# Mutating a Minibinder Against a Streptomyces ATP-Binding Protein

The target is an ATP-binding protein from Streptomyces.

Target sequence: MVYAEPMAQAVVEPAVRELMQQCADGQEPSTTVTLRGDDFNMCAHVRVRPTAPGQVRVSLACWVVNMDTARYFGSNPPSEDETRLPPDGTAAPDESLTSRVIGHLAARMHALDTPRPDDDGHLAVTVPLAAT

Starting binder: MSLPEKVLRSLAAAFAANAGMTLKRARVLTEIEVEDDDDGGYTETYSEFEIEGEDPSGRTSTRKFDLVITTRRRRR

This is the structural model for those sequences.
């Protein structure tokens, strides 16, 4: 069971805010967060890059991680027709989950545009830096 | 406070609210950090959480979560 709003609020937004701090050096930092629980497994890849003064571009891709992906910690990988793999480059994002999560993120962070795919195919929005 | 801890705190509060529970306790049970210096370096953090809540009927329940965070510093 995956709740898009808690994912955006508790997982993705804190990651974006952490990466924003790293963007101050002209970097394009990224992080991958995998959350596993009793009845859900999910993964999010977040990347932040500078665009113009006072704003950043945030890209997001989300996956539902297979319960059998014990390969994070050891075993042989499952067969290729069983998998929604982690974002190490082999599986397409879950479009429905990603769209819902980035929509919540956009609302929470006051995005300047609507979510659209970037050049890498991940959904992205432009958000203002905090007025601090 | 580290990103894993910030995520765990926010997740505990949001999960309890969405699951109809009163949050009683959120604990970090285990935290392991691994650094890999390949390709400009990155950090992998493994954390175990326990979230304890009370439902409207007064029953307590505990849920456990694993959180893996991989952060790469981009070097171009």
């Amino acid at each position: 069971m995956v709740y898009a709003e808690p994912m955006a609020q508790a997982v993705v937004e804190p990651a974006v805010r952490e990466l924003m701090q790293q963007c101050a050096d002209g970097q394009e930092p990224s992080t991958t967060v995998t959350l596993r629980g009793d009845d859900f497994n999910m993964c999010a890849h977040v990347r932040v890059r500078p665009t113009a003064p006072g704003q950043v571009r945030v890209s997001l891709a989300c996956w539902v991680v297979n319960m059998d992906t014990a390969r994070y910690f050891g075993s042989n990988p499952p067969s290729e027709d069983e998998t929604r793999l982690p974002p190490d480059g082999t599986a397409a994002p879950d479009e429905s989950l990603t769209s819902r999560v980035i929509g919540h993120l956009a609302a929470r962070m006051h995005a300047l545009d609507t979510p659209r795919p970037d050049d890498d195919g991940h959904l992205a929005v432009t958000v203002p830096l905090a007025a601090t | 406070m580290s990103l894993p801890e910030k995520v765990l705190r926010s997740l505990a509060a949001a999960f309890a609210a969405n699951a109809g529970m009163t949050l009683k306790r959120a604990r970090v049970l285990t935290e392991i950090e691994v650094e890999d210096d390949d390709d400009g370096g990155y950090t992998e953090t493994y954390s175990e959480f326990e979230i304890e809540g009370e439902d409207p009927s007064g029953r307590t329940s505990t849920r456990k979560f694993d959180l893996v965070i991989t952060t790469r510093r981009r070097r171009r």

Every structure and outcome here is a computed prediction, with no experiment behind it.

## V7T/F65L/T70P

Q: In the binder's first helix, V7 touches target V11. On its third strand, F65 rests against target L35, G37 and F40, and T70 makes backbone hydrogen bonds to target T31 and T32. What does V7T/F65L/T70P do?

A: The calculation strongly disfavors it and finds no reliable binding arrangement. Proline lacks the amide hydrogen used in strand pairing, making T70P the likeliest culprit, though it is not tested alone.

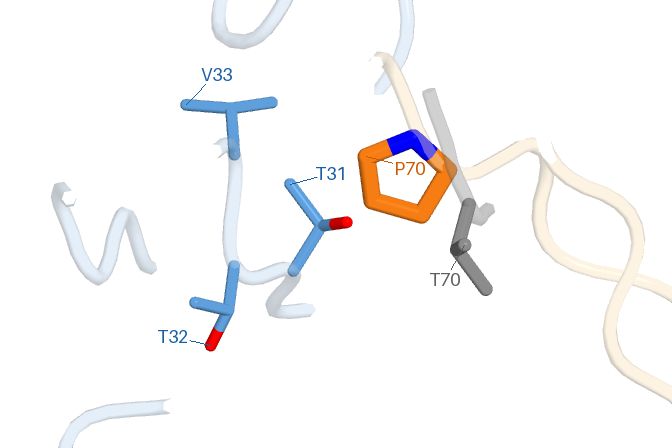
T70P, with the old side chain in gray, the new one in orange, and target T31, T32 and V33 in blue. Throughout, dashed lines are the polar contacts of just the one model drawn; some don't hold up in repeat predictions, and the text doesn't count them.

## L11A/K64L/L67V

Q: Binder L11 contacts target A10 and L35. On the third strand, L67 also meets target L35, while K64 grazes target R36, G37 and D38. How does L11A/K64L/L67V fare?

A: It is disfavored, and the binder's placement becomes uncertain. Shortening both leucines may remove too much nonpolar surface around target L35.

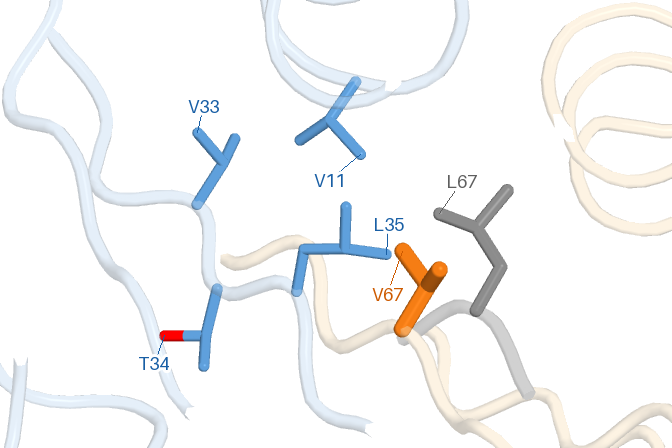
L67V beside target V11, V33, T34 and L35.

## E48Q/F65S/T70V

Q: Binder E48, on the second strand, has no lasting target contact. F65 covers target L35, G37 and F40, and T70 pairs with target T32. What follows from E48Q/F65S/T70V?

A: The calculation disfavors this variant, and no dependable complex emerges. Trading an aromatic ring for a small, polar serine plausibly costs hydrophobic packing, but the other mutations may contribute.

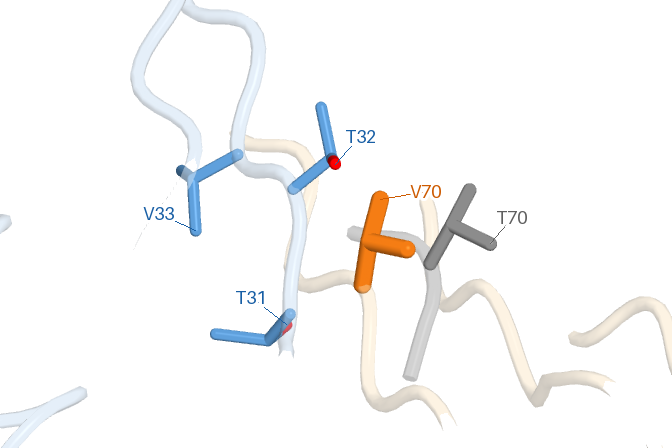
T70V overlaid on the parent's pose, near target T31, T32 and V33.

## L3F/T71S

Q: Early in the binder's helix, L3 lies against target P14, A15 and E18, while strand residue T71 hydrogen-bonds to target T31. Does L3F/T71S matter?

A: It comes out about level, so the parent sequence stays. The binder shifts, F3 keeps leucine's partners and adds target V33, and S71 retains the hydrogen bond. An added contact need not mean a better design.

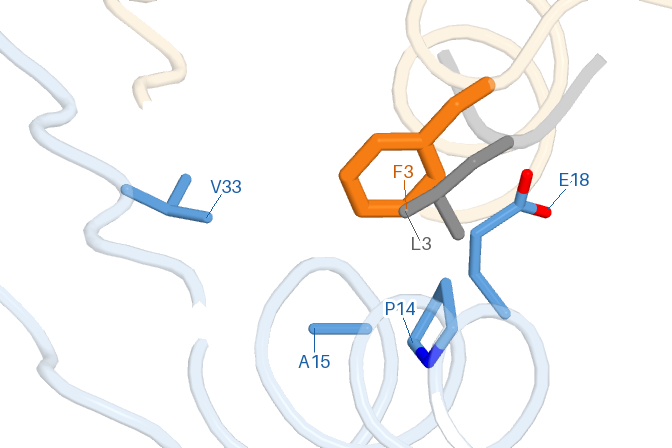
L3F among target P14, A15, E18 and V33.

## L11K/A14G

Q: Along the binder's helix, L11 meets target A10 and L35, and A14 touches target P6. What happens with L11K/A14G?

A: This pair is heavily disfavored, with no trustworthy placement on the target. Lysine probably brings charge into a nonpolar site, while glycine removes a methyl group and may loosen the helix.

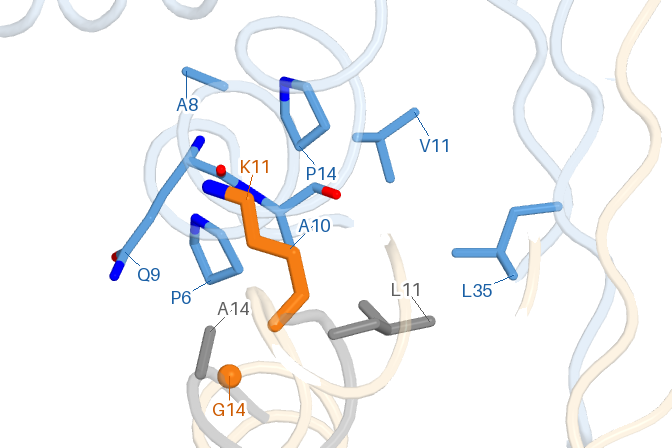
L11K/A14G overlaid on the parent's pose, with target residues including P6, A10 and L35.

## L11K/R74K

Q: Binder L11 sits against target A10 and L35, and R74, late in the third strand, lies near the similarly charged target R47. Where does L11K/R74K land?

A: It is disfavored by the calculation, and its binding geometry is unresolved. Since R74K conserves charge, suspicion falls on the lysine at position 11.

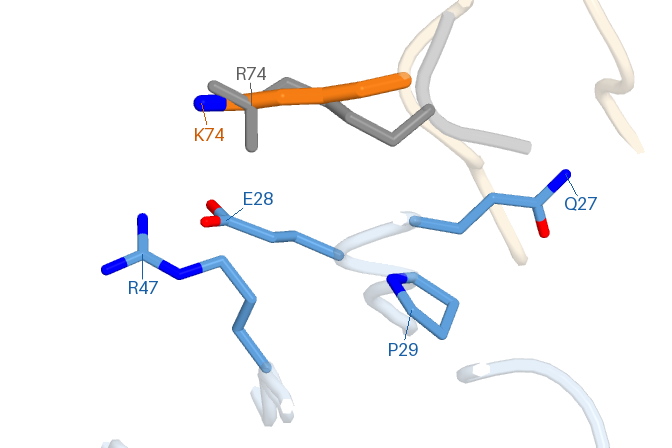
R74K near target Q27, E28, P29 and R47.

## R74K

Q: Binder R74 again starts close to target R47. What does R74K do alone?

A: The result is essentially unchanged, and the mutation is not kept. K74 brushes target Q27, E28 and P29, and binder D66 gains a salt bridge to target R36. This points to L11K as the previous variant's liability.

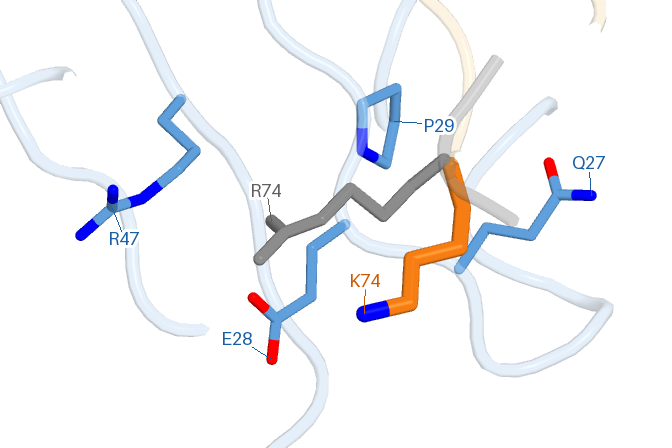
R74K alone, with target Q27, E28, P29 and R47.

## L11V

Q: The parent sequence still has L11 against target A10 and L35. What about L11V?

A: The calculation strongly favors it, and it becomes the parent sequence. The valine keeps contact with target L35, which binder F49 now also reaches, and binder R63 forms a salt bridge with target D38. A smaller side chain that is still substantially hydrophobic may let its neighbors settle closer.

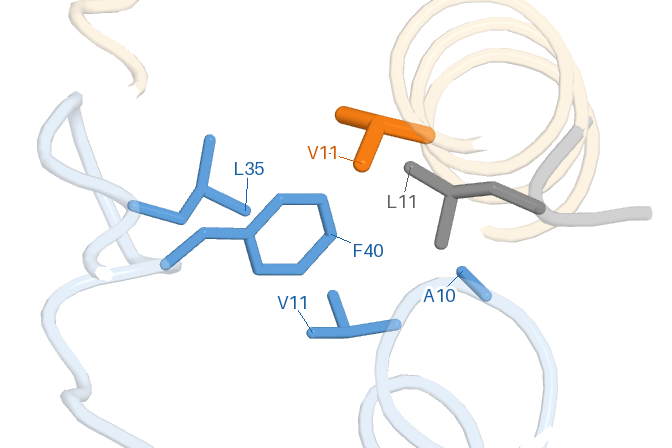
L11V amid target A10, V11, L35 and F40.

## N18L

Q: Farther along the binder's helix, N18 only skims target P6 and F40. How is N18L received?

A: It is strongly disfavored and set aside. L18 contacts target Y3 and F40, and binder F15 gains packing against that same F40, while binder R63 loses its packing against target D38. These changes do not readily explain so large a drop.

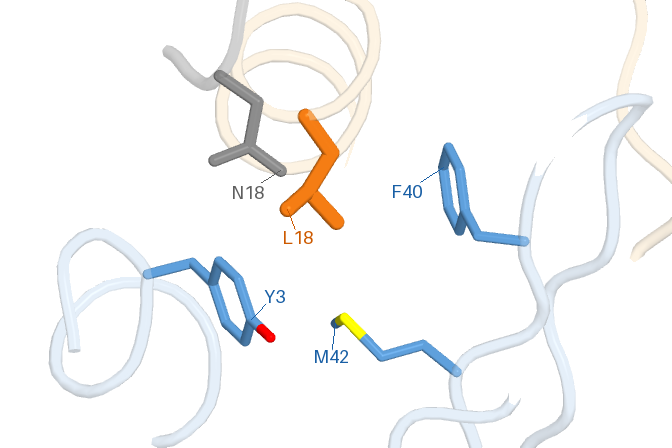
N18L with the old binder overlaid on the new pose, near target Y3, F40 and M42.

## S10N/R72K

Q: Binder S10 touches target A10 from the helix, and R72 pairs through its backbone with target S30. What comes of S10N/R72K?

A: The calculation has no clear preference, so the parent sequence stands. N10 adds a hydrogen bond to the backbone of target A10, and binder R75 loses contact with target E28. K72 keeps the pairing, as expected of a main-chain interaction.

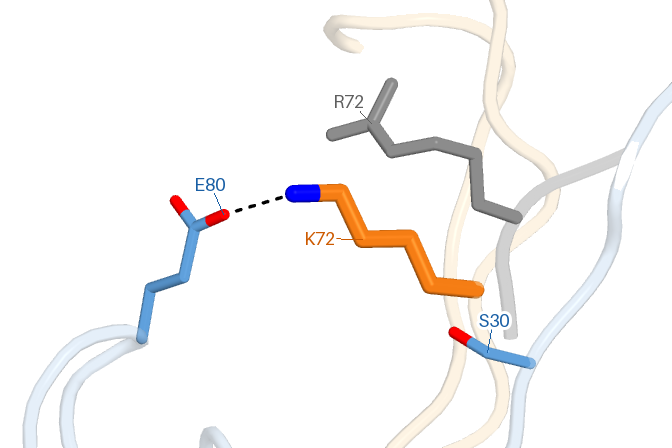
R72K with target S30 and E80.

## V7I/N18L/D66E

Q: Binder V7 now lightly touches target A10 and V11, N18 skims target P6 and F40, and D66 pairs with the backbone of target R36. How does V7I/N18L/D66E compare?

A: It is favored, and all three mutations enter the parent sequence. I7 reaches target V33, L18 meets target Y3, P6 and F40, and E66 adds a salt bridge to target R36 while keeping the pairing. Binder S10 also hydrogen-bonds to target A10, and F15 engages target F40. Because N18L alone is disfavored, the longer side chains at 7 and 66 may supply the gain or help accommodate the leucine.

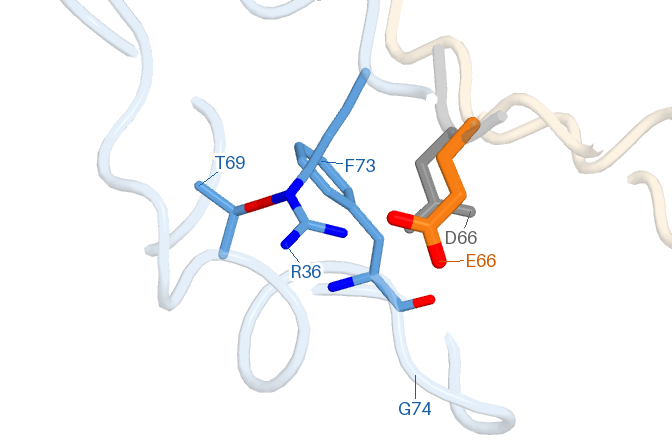
D66E beside target R36, T69, F73 and G74.

## T70H/R73Q/R74K

Q: Binder T70 bonds through its backbone to target T31 and T32. R73 grazes target Q27 and P29, and R74 grazes target Q27 and E28. What is the effect of T70H/R73Q/R74K?

A: The variant is disfavored. H70 keeps the backbone bonds and reaches target R84, Q73 hydrogen-bonds to target Q22, and K74 leans on target Q27. The contacts leave the decline unexplained.

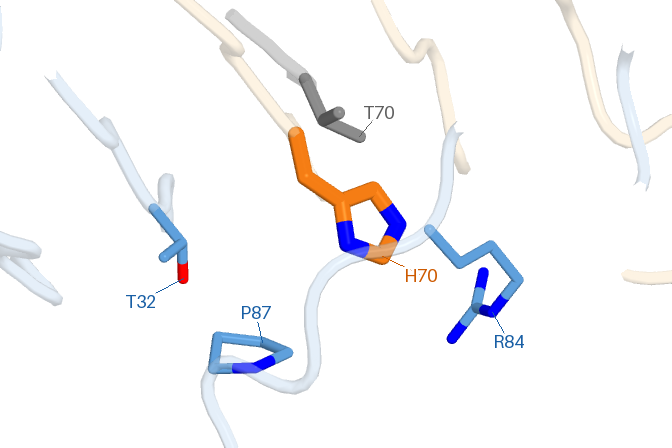
T70H near target T32, R84 and P87.

## L3V/F15W

Q: In the binder's helix, L3 spans target P14, A15 and E18, and F15 meets target F40. How does L3V/F15W turn out?

A: The calculation disfavors it. V3 retains only target E18, and binder S10 loses its hydrogen bond. W15 keeps target F40 and hydrogen-bonds to target D38, and binder A14, F65 and R73 gain contacts. The losses early in the helix may outweigh those gains.

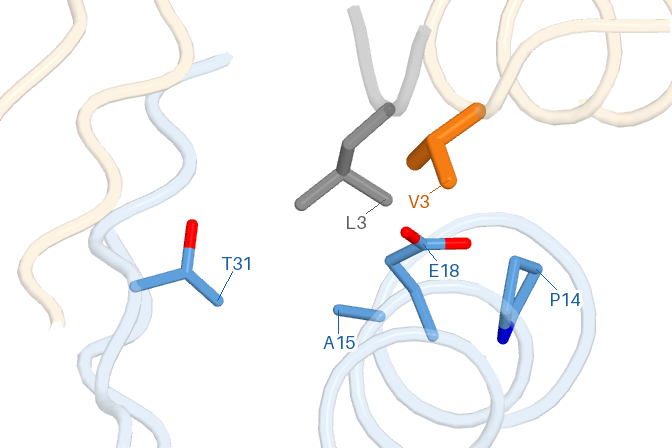
L3V with target P14, A15, E18 and T31.

## A19E/I69V

Q: Binder helix residue A19 has no persistent target partner, while strand residue I69 rests on target V33. What does A19E/I69V bring?

A: Favored by the calculation, it becomes the parent sequence. V69 still meets target V33, and E19 finds no regular partner. Binder L18 loses target F40 and L67 loses target L35, so the contacts do not account for the gain, and neither mutation can be credited alone.

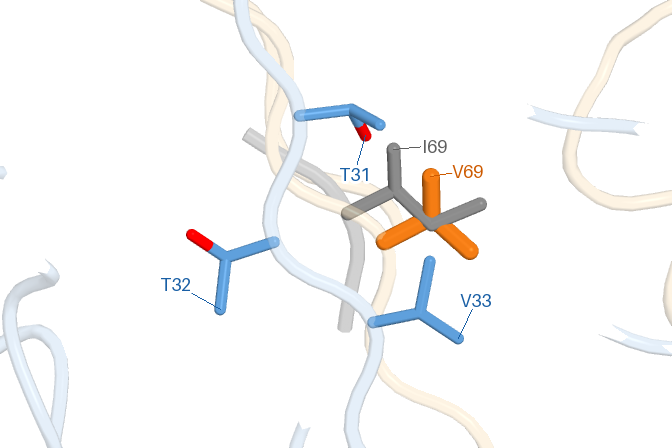
I69V beside target T31, T32 and V33.

## V69T

Q: Binder V69 lies against target V33. What happens when V69T replaces one methyl group with a hydroxyl?

A: The mutation is disfavored. T69 makes only glancing contact with target T31, T32 and V33, although binder L67 regains target L35. Threonine and valine are similar in shape, so added polarity at a hydrophobic site is the likely cause.

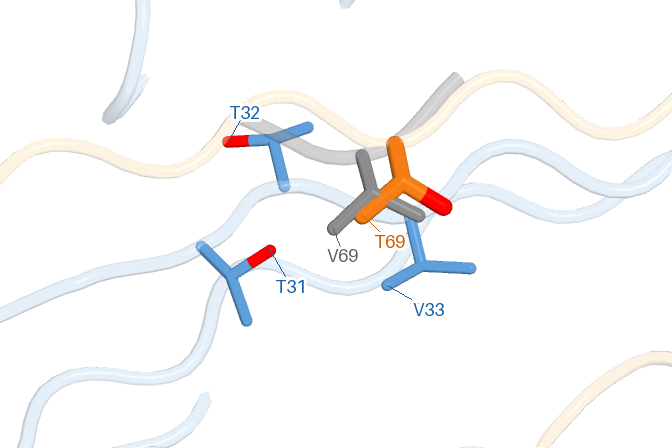
V69T beside target T31, T32 and V33.

## F15L/R72V

Q: Binder F15 contacts target F40, and R72 pairs with target S30. Where does F15L/R72V stand?

A: It roughly ties with the parent sequence, which is retained. L15 scarcely reaches target F40, and binder F49 replaces F65 against target L35. V72 preserves the backbone bond, again suggesting that this side chain can vary.

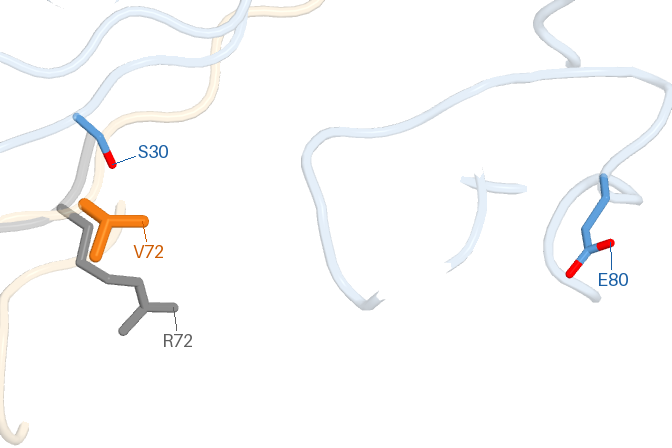
R72V with target S30 and E80.

## What this target wants from a binder

The best design carries V7I/L11V/N18L/A19E/D66E/I69V. The calculation strongly favors it over the start and models its interface with confidence.

Final binder: MSLPEKILRSVAAAFAALEGMTLKRARVLTEIEVEDDDDGGYTETYSEFEIEGEDPSGRTSTRKFELVVTTRRRRR

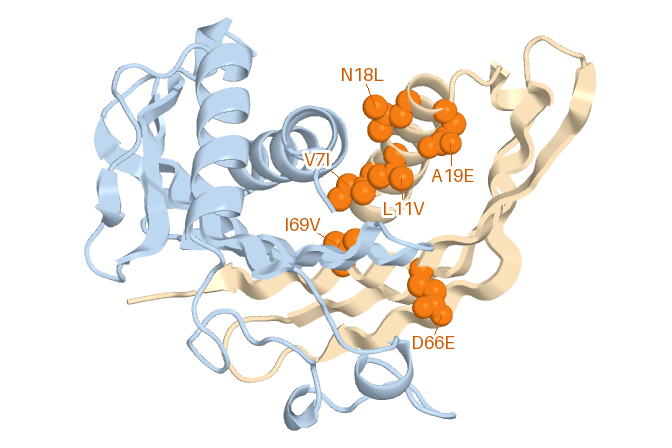
The final complex, with the target in pale blue, the binder in pale orange and the mutated side chains as orange spheres.

The predictions favor a binder strand running alongside the target's strand, with the backbones of binder positions 66, 68, 70, 72 and 74 bonded to target R36, T34, T32, S30 and E28. Complementary charges accompany this pairing in the model: binder K6, R63 and E66 meet target E18, D38 and R36.

They also favor hydrophobic side chains of the appropriate size. The clearest case is valine at binder position 11, against target L35. Binder I7 and V69 cover target V33, L3 lies along the target's helix, and F15 and F65 meet target F40, although leucine appears tolerable at 15.

The calculations argue against lysine at binder position 11, threonine at 69, and N18L without its companion mutations. With less certainty, since these changes come only in combinations, they also discourage proline at 70 and smaller side chains at 3 and 65.